Fitting a nanobody to a lactose/cellobiose IIA subunit

The surface this nanobody covers is mostly helical, mixing hydrophobic side chains with polar and acidic ones. It belongs to the lactose/cellobiose-specific IIA subunit of a phosphotransferase system (PTS) from Bacillota.

Target sequence: MEDIETLLMQIISYSGDCKSSCIEALDLFKEEDYSQANSKLESAYNSLLKAKKIHAKLLSESVDSSTMQISLFLVHAEDQMMSAETIITLVRKFLEIIKKEEGKSND

Starting nanobody: QVQLQESGGGLVQAGGSLRLSCAASGSDFSNALMGWYRQAPGKQREFVAISHGGNTFEAGSVKGRFTISRDNAKNTVYLQMNSLEPEDTAVYYCNVFIKAEQYWGQGTQVTVSA

Computed backbone of the complex, before any changes:
Amino acid sequence: MEDIETLLMQIISYSGDCKSSCIEALDLFKEEDYSQANSKLESAYNSLLKAKKIHAKLLSESVDSSTMQISLFLVHAEDQMMSAETIITLVRKFLEIIKKEEGKSND
Amino acid sequence: QVQLQESGGGLVQAGGSLRLSCAASGSDFSNALMGWYRQAPGKQREFVAISHGGNTFEAGSVKGRFTISRDNAKNTVYLQMNSLEPEDTAVYYCNVFIKAEQYWGQGTQVTVSA
């Protein structure tokens, strides 16, 4: 049985893993290791999915309780997860744009 | 591998103070959550405080009396415990979340006598 603080820490940790994996993917792409860069993005996405699953459980439980308490720790977990989602979205778009520019210079 | 070394526990009279330390090694802790749980005899382990990204969060039962702080250069988290009460008697555990894995220290005993 896990208390709410443990679930919040897990959301934060999985969100951090997503962000770190995204940075690694950019480094691998800079080194032209595109296969490993994509693998790292998949790892980042899987970490975010784990954070989202825990978050969905918390939301479901809060709908069943009229006394759900908002704390700064909860707000911190929410902002870390949203930050991770924003970062992975942007990194995917950057990689799409860069691959399209490479195709144009392929003569 | 992650290693955690706790220190600073002991026996203190009610109203007194103690400072706990936990030094972490064996990984990159820049994104880690680092903090403290405690377990009193016959009770479940409970959250005390956590530090992440320059932010700190303390349990309501210790807020205002306990202060968590962190020295990132030393990978060390501290718990300053003031105005100690006999109800604070417990084994205090260092707790670290890194790369979605949770690590625990060996625990340090804090005993507060009336």

All structures and binding effects here are computed rather than measured. Numbering is sequential along each chain and follows no antibody scheme. Substitutions are always in the binder, and each mutant is built on the running best and compared with it.

1. Problem: Does changing leucine 33 to methionine and phenylalanine 57 to tryptophan strengthen binding? Solution: No, predicted binding gets much weaker. In the starting binder, Leu33 in the CDR1 loop rests on target Met9, Ile12 and Ser13, while Phe57 in CDR2 covers target Leu72, Phe73 and His76. The mutant cannot be placed reliably on the target, and neither substitution can be blamed alone.

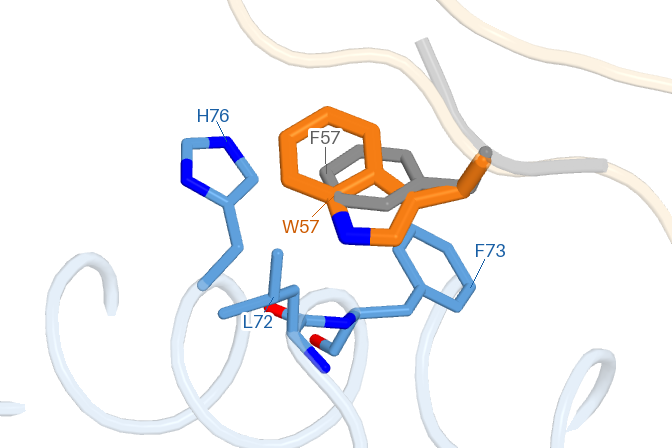
Phenylalanine 57 to tryptophan, with the old side chain gray, the new one orange, and target Leu72, Phe73 and His76 blue. Each close-up shows one of several predicted models, with close polar atoms joined by dashes; the text goes by what most predictions agree on, which may be fewer bonds.

2. Problem: Should asparagine 95 to isoleucine be considered a gain-of-binding substitution? Solution: Yes, it gains predicted binding and is kept. Binder Asn95 in CDR3 only grazes target Met9, and isoleucine finds no steady partner. Binder Tyr37 gains a hydrogen bond to target Asp3, so the benefit may be indirect; the contacts at position 95 do not explain it.

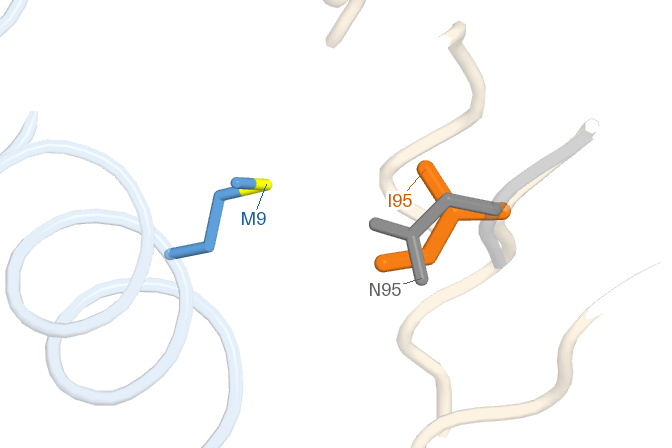
Asparagine 95 to isoleucine, shown with target Met9.

3. Problem: After leucine 33 to aspartate, phenylalanine 57 to leucine and isoleucine 98 to tyrosine, does the binder attach better? Solution: No, it is predicted to attach less well, and in a different orientation. Position 33 leaves target Met9, Ile12 and Ser13 to hydrogen bond with His76. Binder Leu57 meets target Glu5 and Phe73, and position 98 loses its faint touch on target Ser13. A charge may suit the largely hydrophobic site of position 33 poorly, but that effect is not isolated.

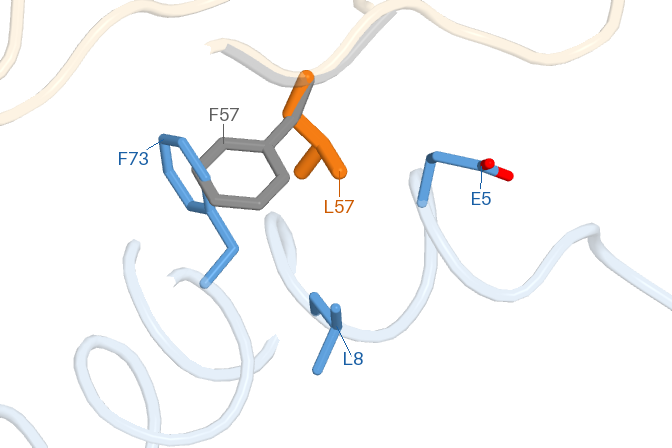
Phenylalanine 57 to leucine near target Glu5, Leu8 and Phe73, with the old binder laid onto the new pose.

4. Problem: Is it true that the phenylalanine 57 to arginine mutant binds more poorly than the running best? Solution: Yes, far more poorly in the prediction. Arginine keeps target Phe73, forms a salt bridge with Glu5 and hydrogen bonds to Ser71, but gives up Leu72 and His76. Although binder Asn55 picks up target His76, the new polar contacts apparently cannot replace the ring's packing.

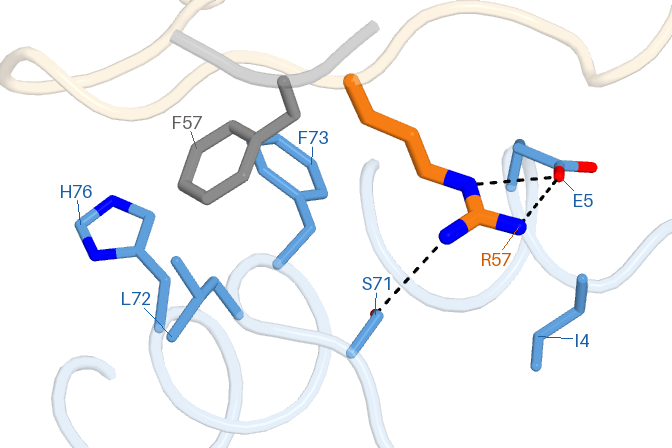
Phenylalanine 57 to arginine, with target Glu5, Ser71, Leu72, Phe73 and His76.

5. Problem: Does isoleucine 50 to asparagine strengthen binding? Solution: No, computed binding weakens sharply. Binder Ile50 in CDR2 lies against target Met9 and Phe73, and no dependable arrangement emerges for the mutant. A polar amide probably pays to shed water between these greasy side chains and gets little back.

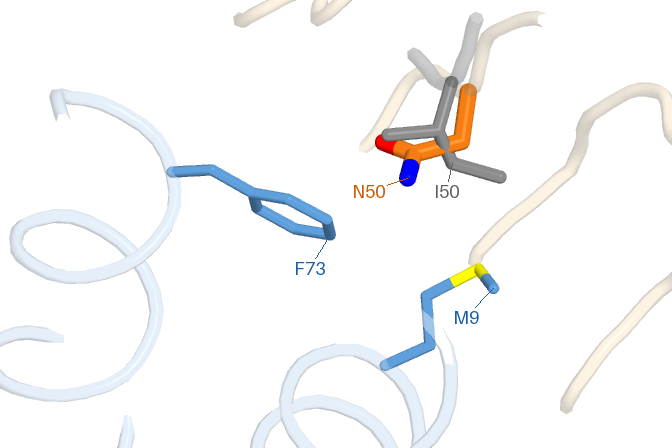
Isoleucine 50 to asparagine, with target Met9 and Phe73.

6. Problem: Should phenylalanine 57 to methionine count as a gain of binding? Solution: No, it loses predicted binding. Methionine touches target Glu5 and Phe73 where the ring spans Leu72, Phe73 and His76, and binder Tyr37 loses its hydrogen bond to target Asp3. Hydrophobic character alone seems insufficient here, and shape probably matters too.

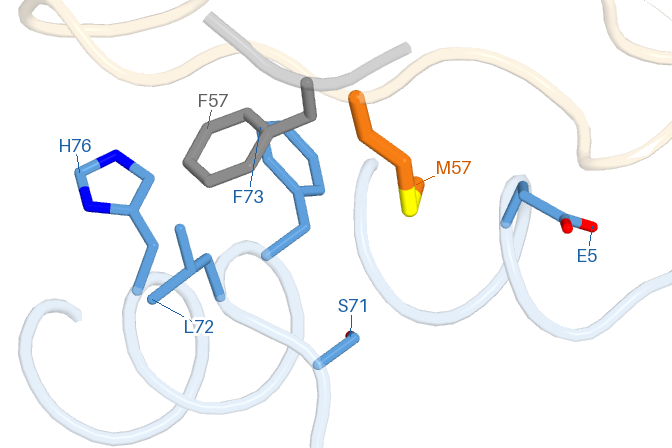
Phenylalanine 57 to methionine, with target Glu5, Leu72, Phe73 and His76.

7. Problem: After phenylalanine 97 to histidine, does the binder attach better than before? Solution: No, it is expected to attach less well. Binder Phe97 in CDR3 contacts target Met9 and Ser13, whereas histidine keeps only Ser13. Binder Leu33 also loses target Ser13, and the bond from binder Tyr37 to target Asp3 disappears. The more polar ring is probably a poorer partner for the methionine.

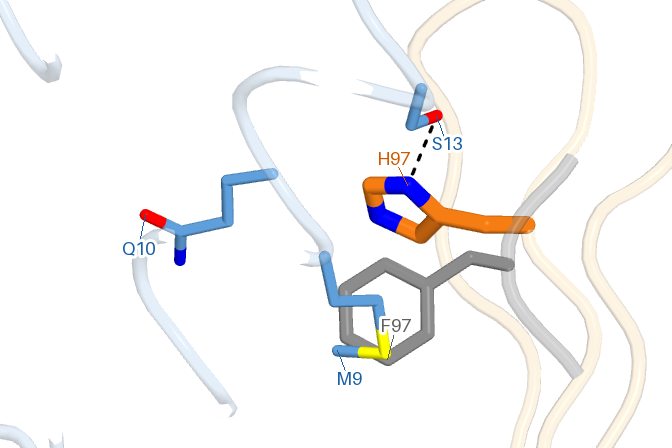
Phenylalanine 97 to histidine, with target Met9, Gln10 and Ser13.

8. Problem: Is it true that leucine 33 to valine plus phenylalanine 57 to tryptophan gives poorer binding than the running best? Solution: Yes, modelled binding falls. Valine holds target Met9 and Ile12 but loses Ser13, while tryptophan retains target Leu72, Phe73 and His76. The bulkier ring may fit less comfortably, though the contacts do not settle which substitution is responsible.

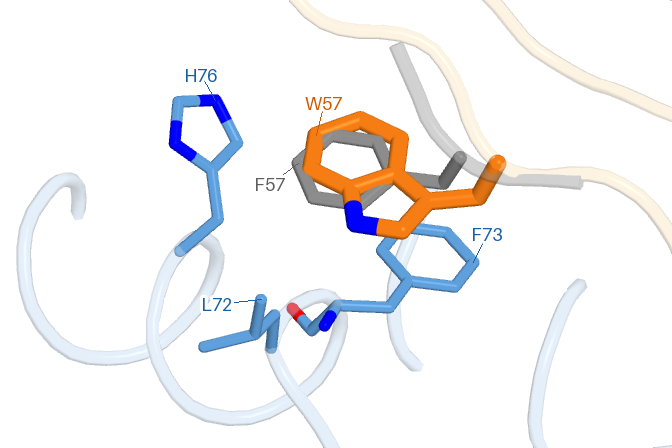
Phenylalanine 57 to tryptophan, with target Leu72, Phe73 and His76.

9. Problem: Does asparagine 55 to phenylalanine strengthen binding? Solution: Yes, predicted binding strengthens, and this mutant becomes the running best. Binder Asn55 in CDR2 scarcely reaches target His76, but the new ring lies across Leu72, Phe73 and His76. Its binder neighbour Phe57 trades target Leu72 and His76 for Ser71. A second aromatic ring plausibly covers this largely hydrophobic patch more fully.

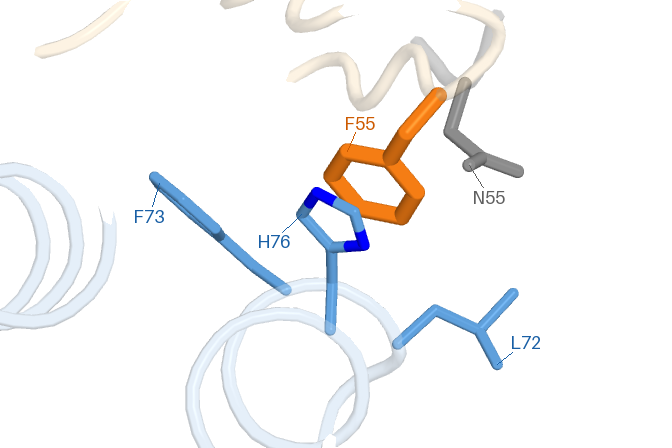
Asparagine 55 to phenylalanine, with target Leu72, Phe73 and His76.

10. Problem: Should lysine 99 to arginine with alanine 100 to aspartate be considered a gain of binding? Solution: No, the predicted effect is neutral, and neither is kept. In CDR3, the lysine only brushes target Ser13 and Asp17, while arginine forms salt bridges with Asp17 and Glu24 and a hydrogen bond to Ser21. However, it also approaches target Lys40. Binder Asp100 loses alanine's backbone hydrogen bonds and sits near target Asp17, so like charges may cancel the gains.

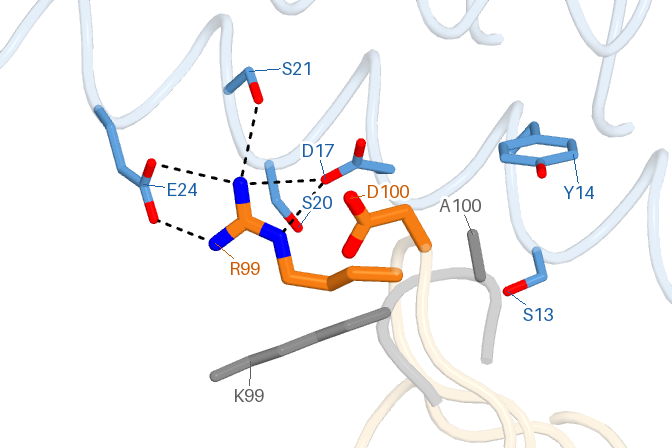
Lysine 99 to arginine and alanine 100 to aspartate, with target Ser13, Tyr14, Asp17, Ser21 and Glu24.

11. Problem: After phenylalanine 55 to tyrosine, phenylalanine 97 to alanine and lysine 99 to valine, does the binder attach better? Solution: No, it is predicted to attach far less well. In the running best, Phe55 covers the patch around target Phe73, Phe97 meets target Met9, Gln10 and Ser13, and Lys99 makes little contact. Alanine may leave a gap over target Met9, but the mutant's placement is too uncertain to interpret, and any of the substitutions could contribute.

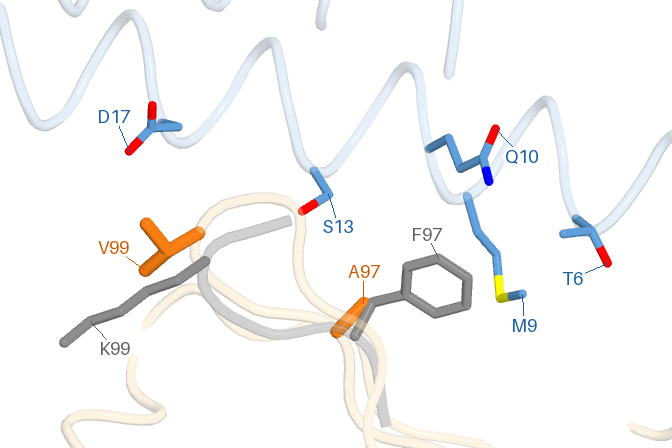
Phenylalanine 97 to alanine and lysine 99 to valine, with target Met9, Gln10, Ser13 and Asp17.

12. Problem: Is it true that isoleucine 50 to valine plus phenylalanine 97 to valine gives poorer binding than the running best? Solution: No, predicted binding is stronger, and both carry forward. Binder Val50 retains target Met9 and Phe73, while Val97 keeps only Met9. Binder Phe47 now reaches that methionine too, and Lys99 gains a backbone hydrogen bond to target Ser13. Smaller hydrophobic side chains may let their neighbours settle closer, though the credit belongs to the pair.

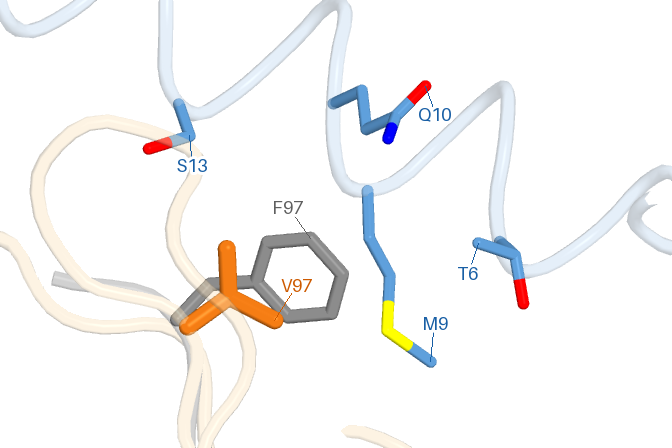
Phenylalanine 97 to valine, with target Thr6, Met9, Gln10 and Ser13.

13. Problem: Does changing phenylalanine 55 to asparagine and isoleucine 95 to asparagine strengthen binding? Solution: No, restoring these starting residues weakens computed binding. Position 55 goes from covering target Leu72, Phe73 and His76 to skimming His76, while position 95 hardly meets target Met9 either way. The lost ring is the more visible cost, but each substitution undoes an earlier predicted gain.

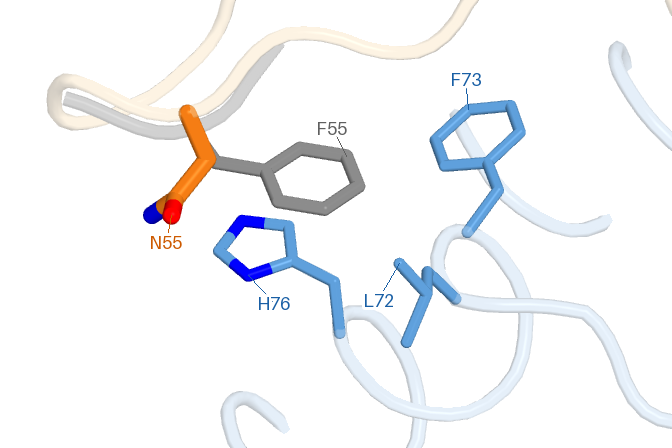
Phenylalanine 55 to asparagine, with target Leu72, Phe73 and His76.

14. Problem: Should histidine 52 to asparagine count as a gain of binding? Solution: No, predicted binding is about the same, and histidine stays. Binder His52 in CDR2 leans on target Ile12 and Gln80 and hydrogen bonds to His76; asparagine only grazes Ile12 and His76. New contacts from binder Asn31 to target Ser13 and Gly16 may compensate.

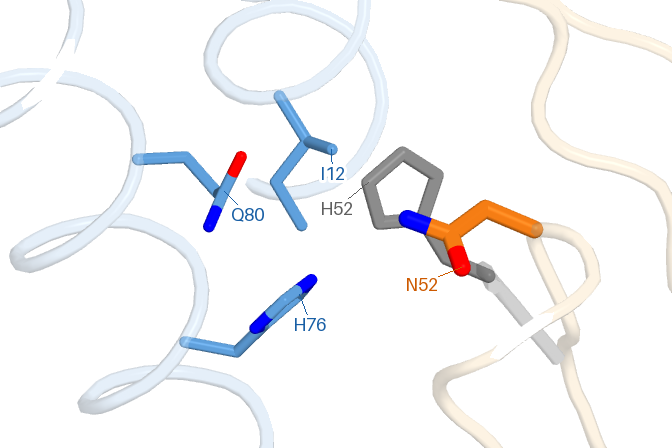
Histidine 52 to asparagine, with target Ile12, His76 and Gln80.

15. Problem: After leucine 33 to valine, alanine 100 to glycine and glutamine 102 to lysine, does the binder attach better? Solution: Yes, it is predicted to attach better, and all three are kept. Valine preserves the contacts with target Met9, Ile12 and Ser13. Glycine gives up target Tyr14 but adds a backbone hydrogen bond to Gln10. Binder Lys102 in CDR3 turns glancing contacts into a salt bridge with target Glu2 and packing against Thr6. The charge pairing plausibly helps, although it is not tested alone.

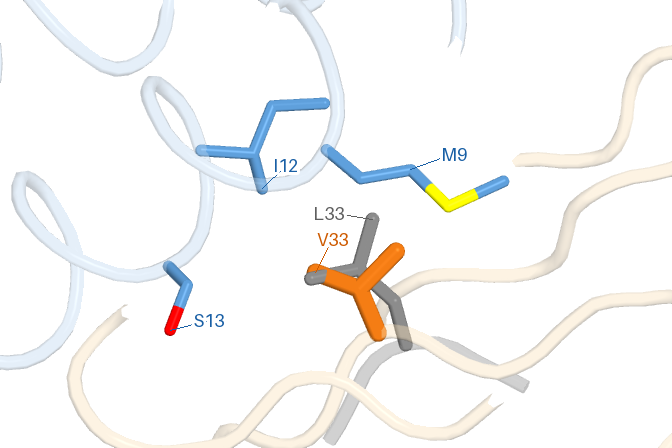
Leucine 33 to valine, with target Met9, Ile12 and Ser13.

16. Problem: Is it true that histidine 52 to leucine plus lysine 102 to glutamate gives poorer binding than the running best? Solution: Yes, predicted binding is far poorer. Leucine touches target Ile12 and His76 but loses Gln80 and the hydrogen bond to His76. Glutamate bonds to target Gln10, yet puts a negative charge beside Glu2 in place of the salt bridge. Repulsion is a likely contributor, and the leucine may add to the cost.

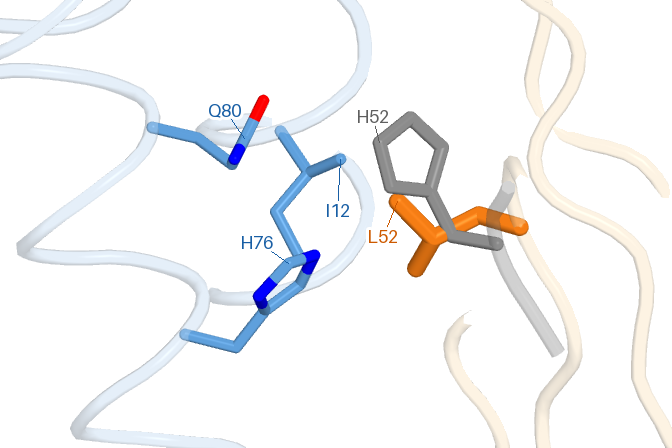
Histidine 52 to leucine, with target Ile12, His76 and Gln80.

The best design overall is mutant 15, with a confidently modelled interface and far better predicted binding than the start. Its new residues are Val33, Val50, Phe55, Ile95, Val97, Gly100 and Lys102.

Final nanobody: QVQLQESGGGLVQAGGSLRLSCAASGSDFSNAVMGWYRQAPGKQREFVAVSHGGFTFEAGSVKGRFTISRDNAKNTVYLQMNSLEPEDTAVYYCIVVIKGEKYWGQGTQVTVSA

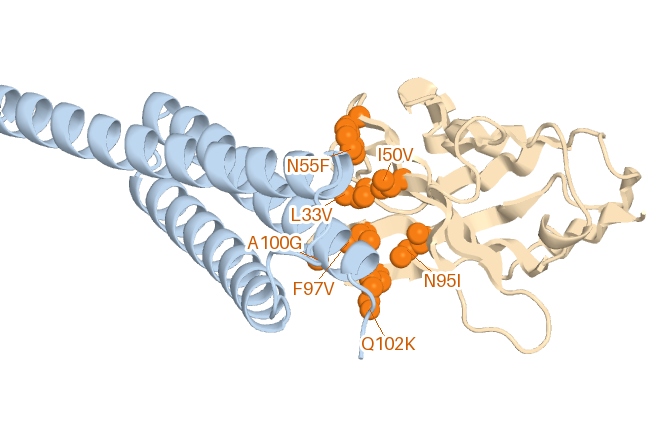
The whole final complex, with the target pale blue, the binder pale orange and side chains that differ from the start as orange spheres.

What does this target want from a binder? The predictions favor a hydrophobic cluster around target Met9, built from binder Phe47 and compact aliphatic side chains at positions 33, 50, 95 and 97. Over target Leu72, Phe73 and His76, they favor a pair of phenylalanines at binder positions 55 and 57.

Around that core, the favored design uses polar contacts. Binder Asn31 hydrogen bonds to target Ser20, binder Tyr37 to target Asp3 and Thr6, and the CDR3 backbone to target Gln10 and Ser13, while binder Lys102 pairs with target Glu2. Binder position 52 accepts histidine or asparagine.

The predictions argue against polar replacements at binder positions 50 and 97 and against exchanging Phe57, even for a side chain that adds a salt bridge. More tentatively, since the evidence comes from combined substitutions, they discourage acidic side chains at binder position 33 or next to target Glu2 and Asp17.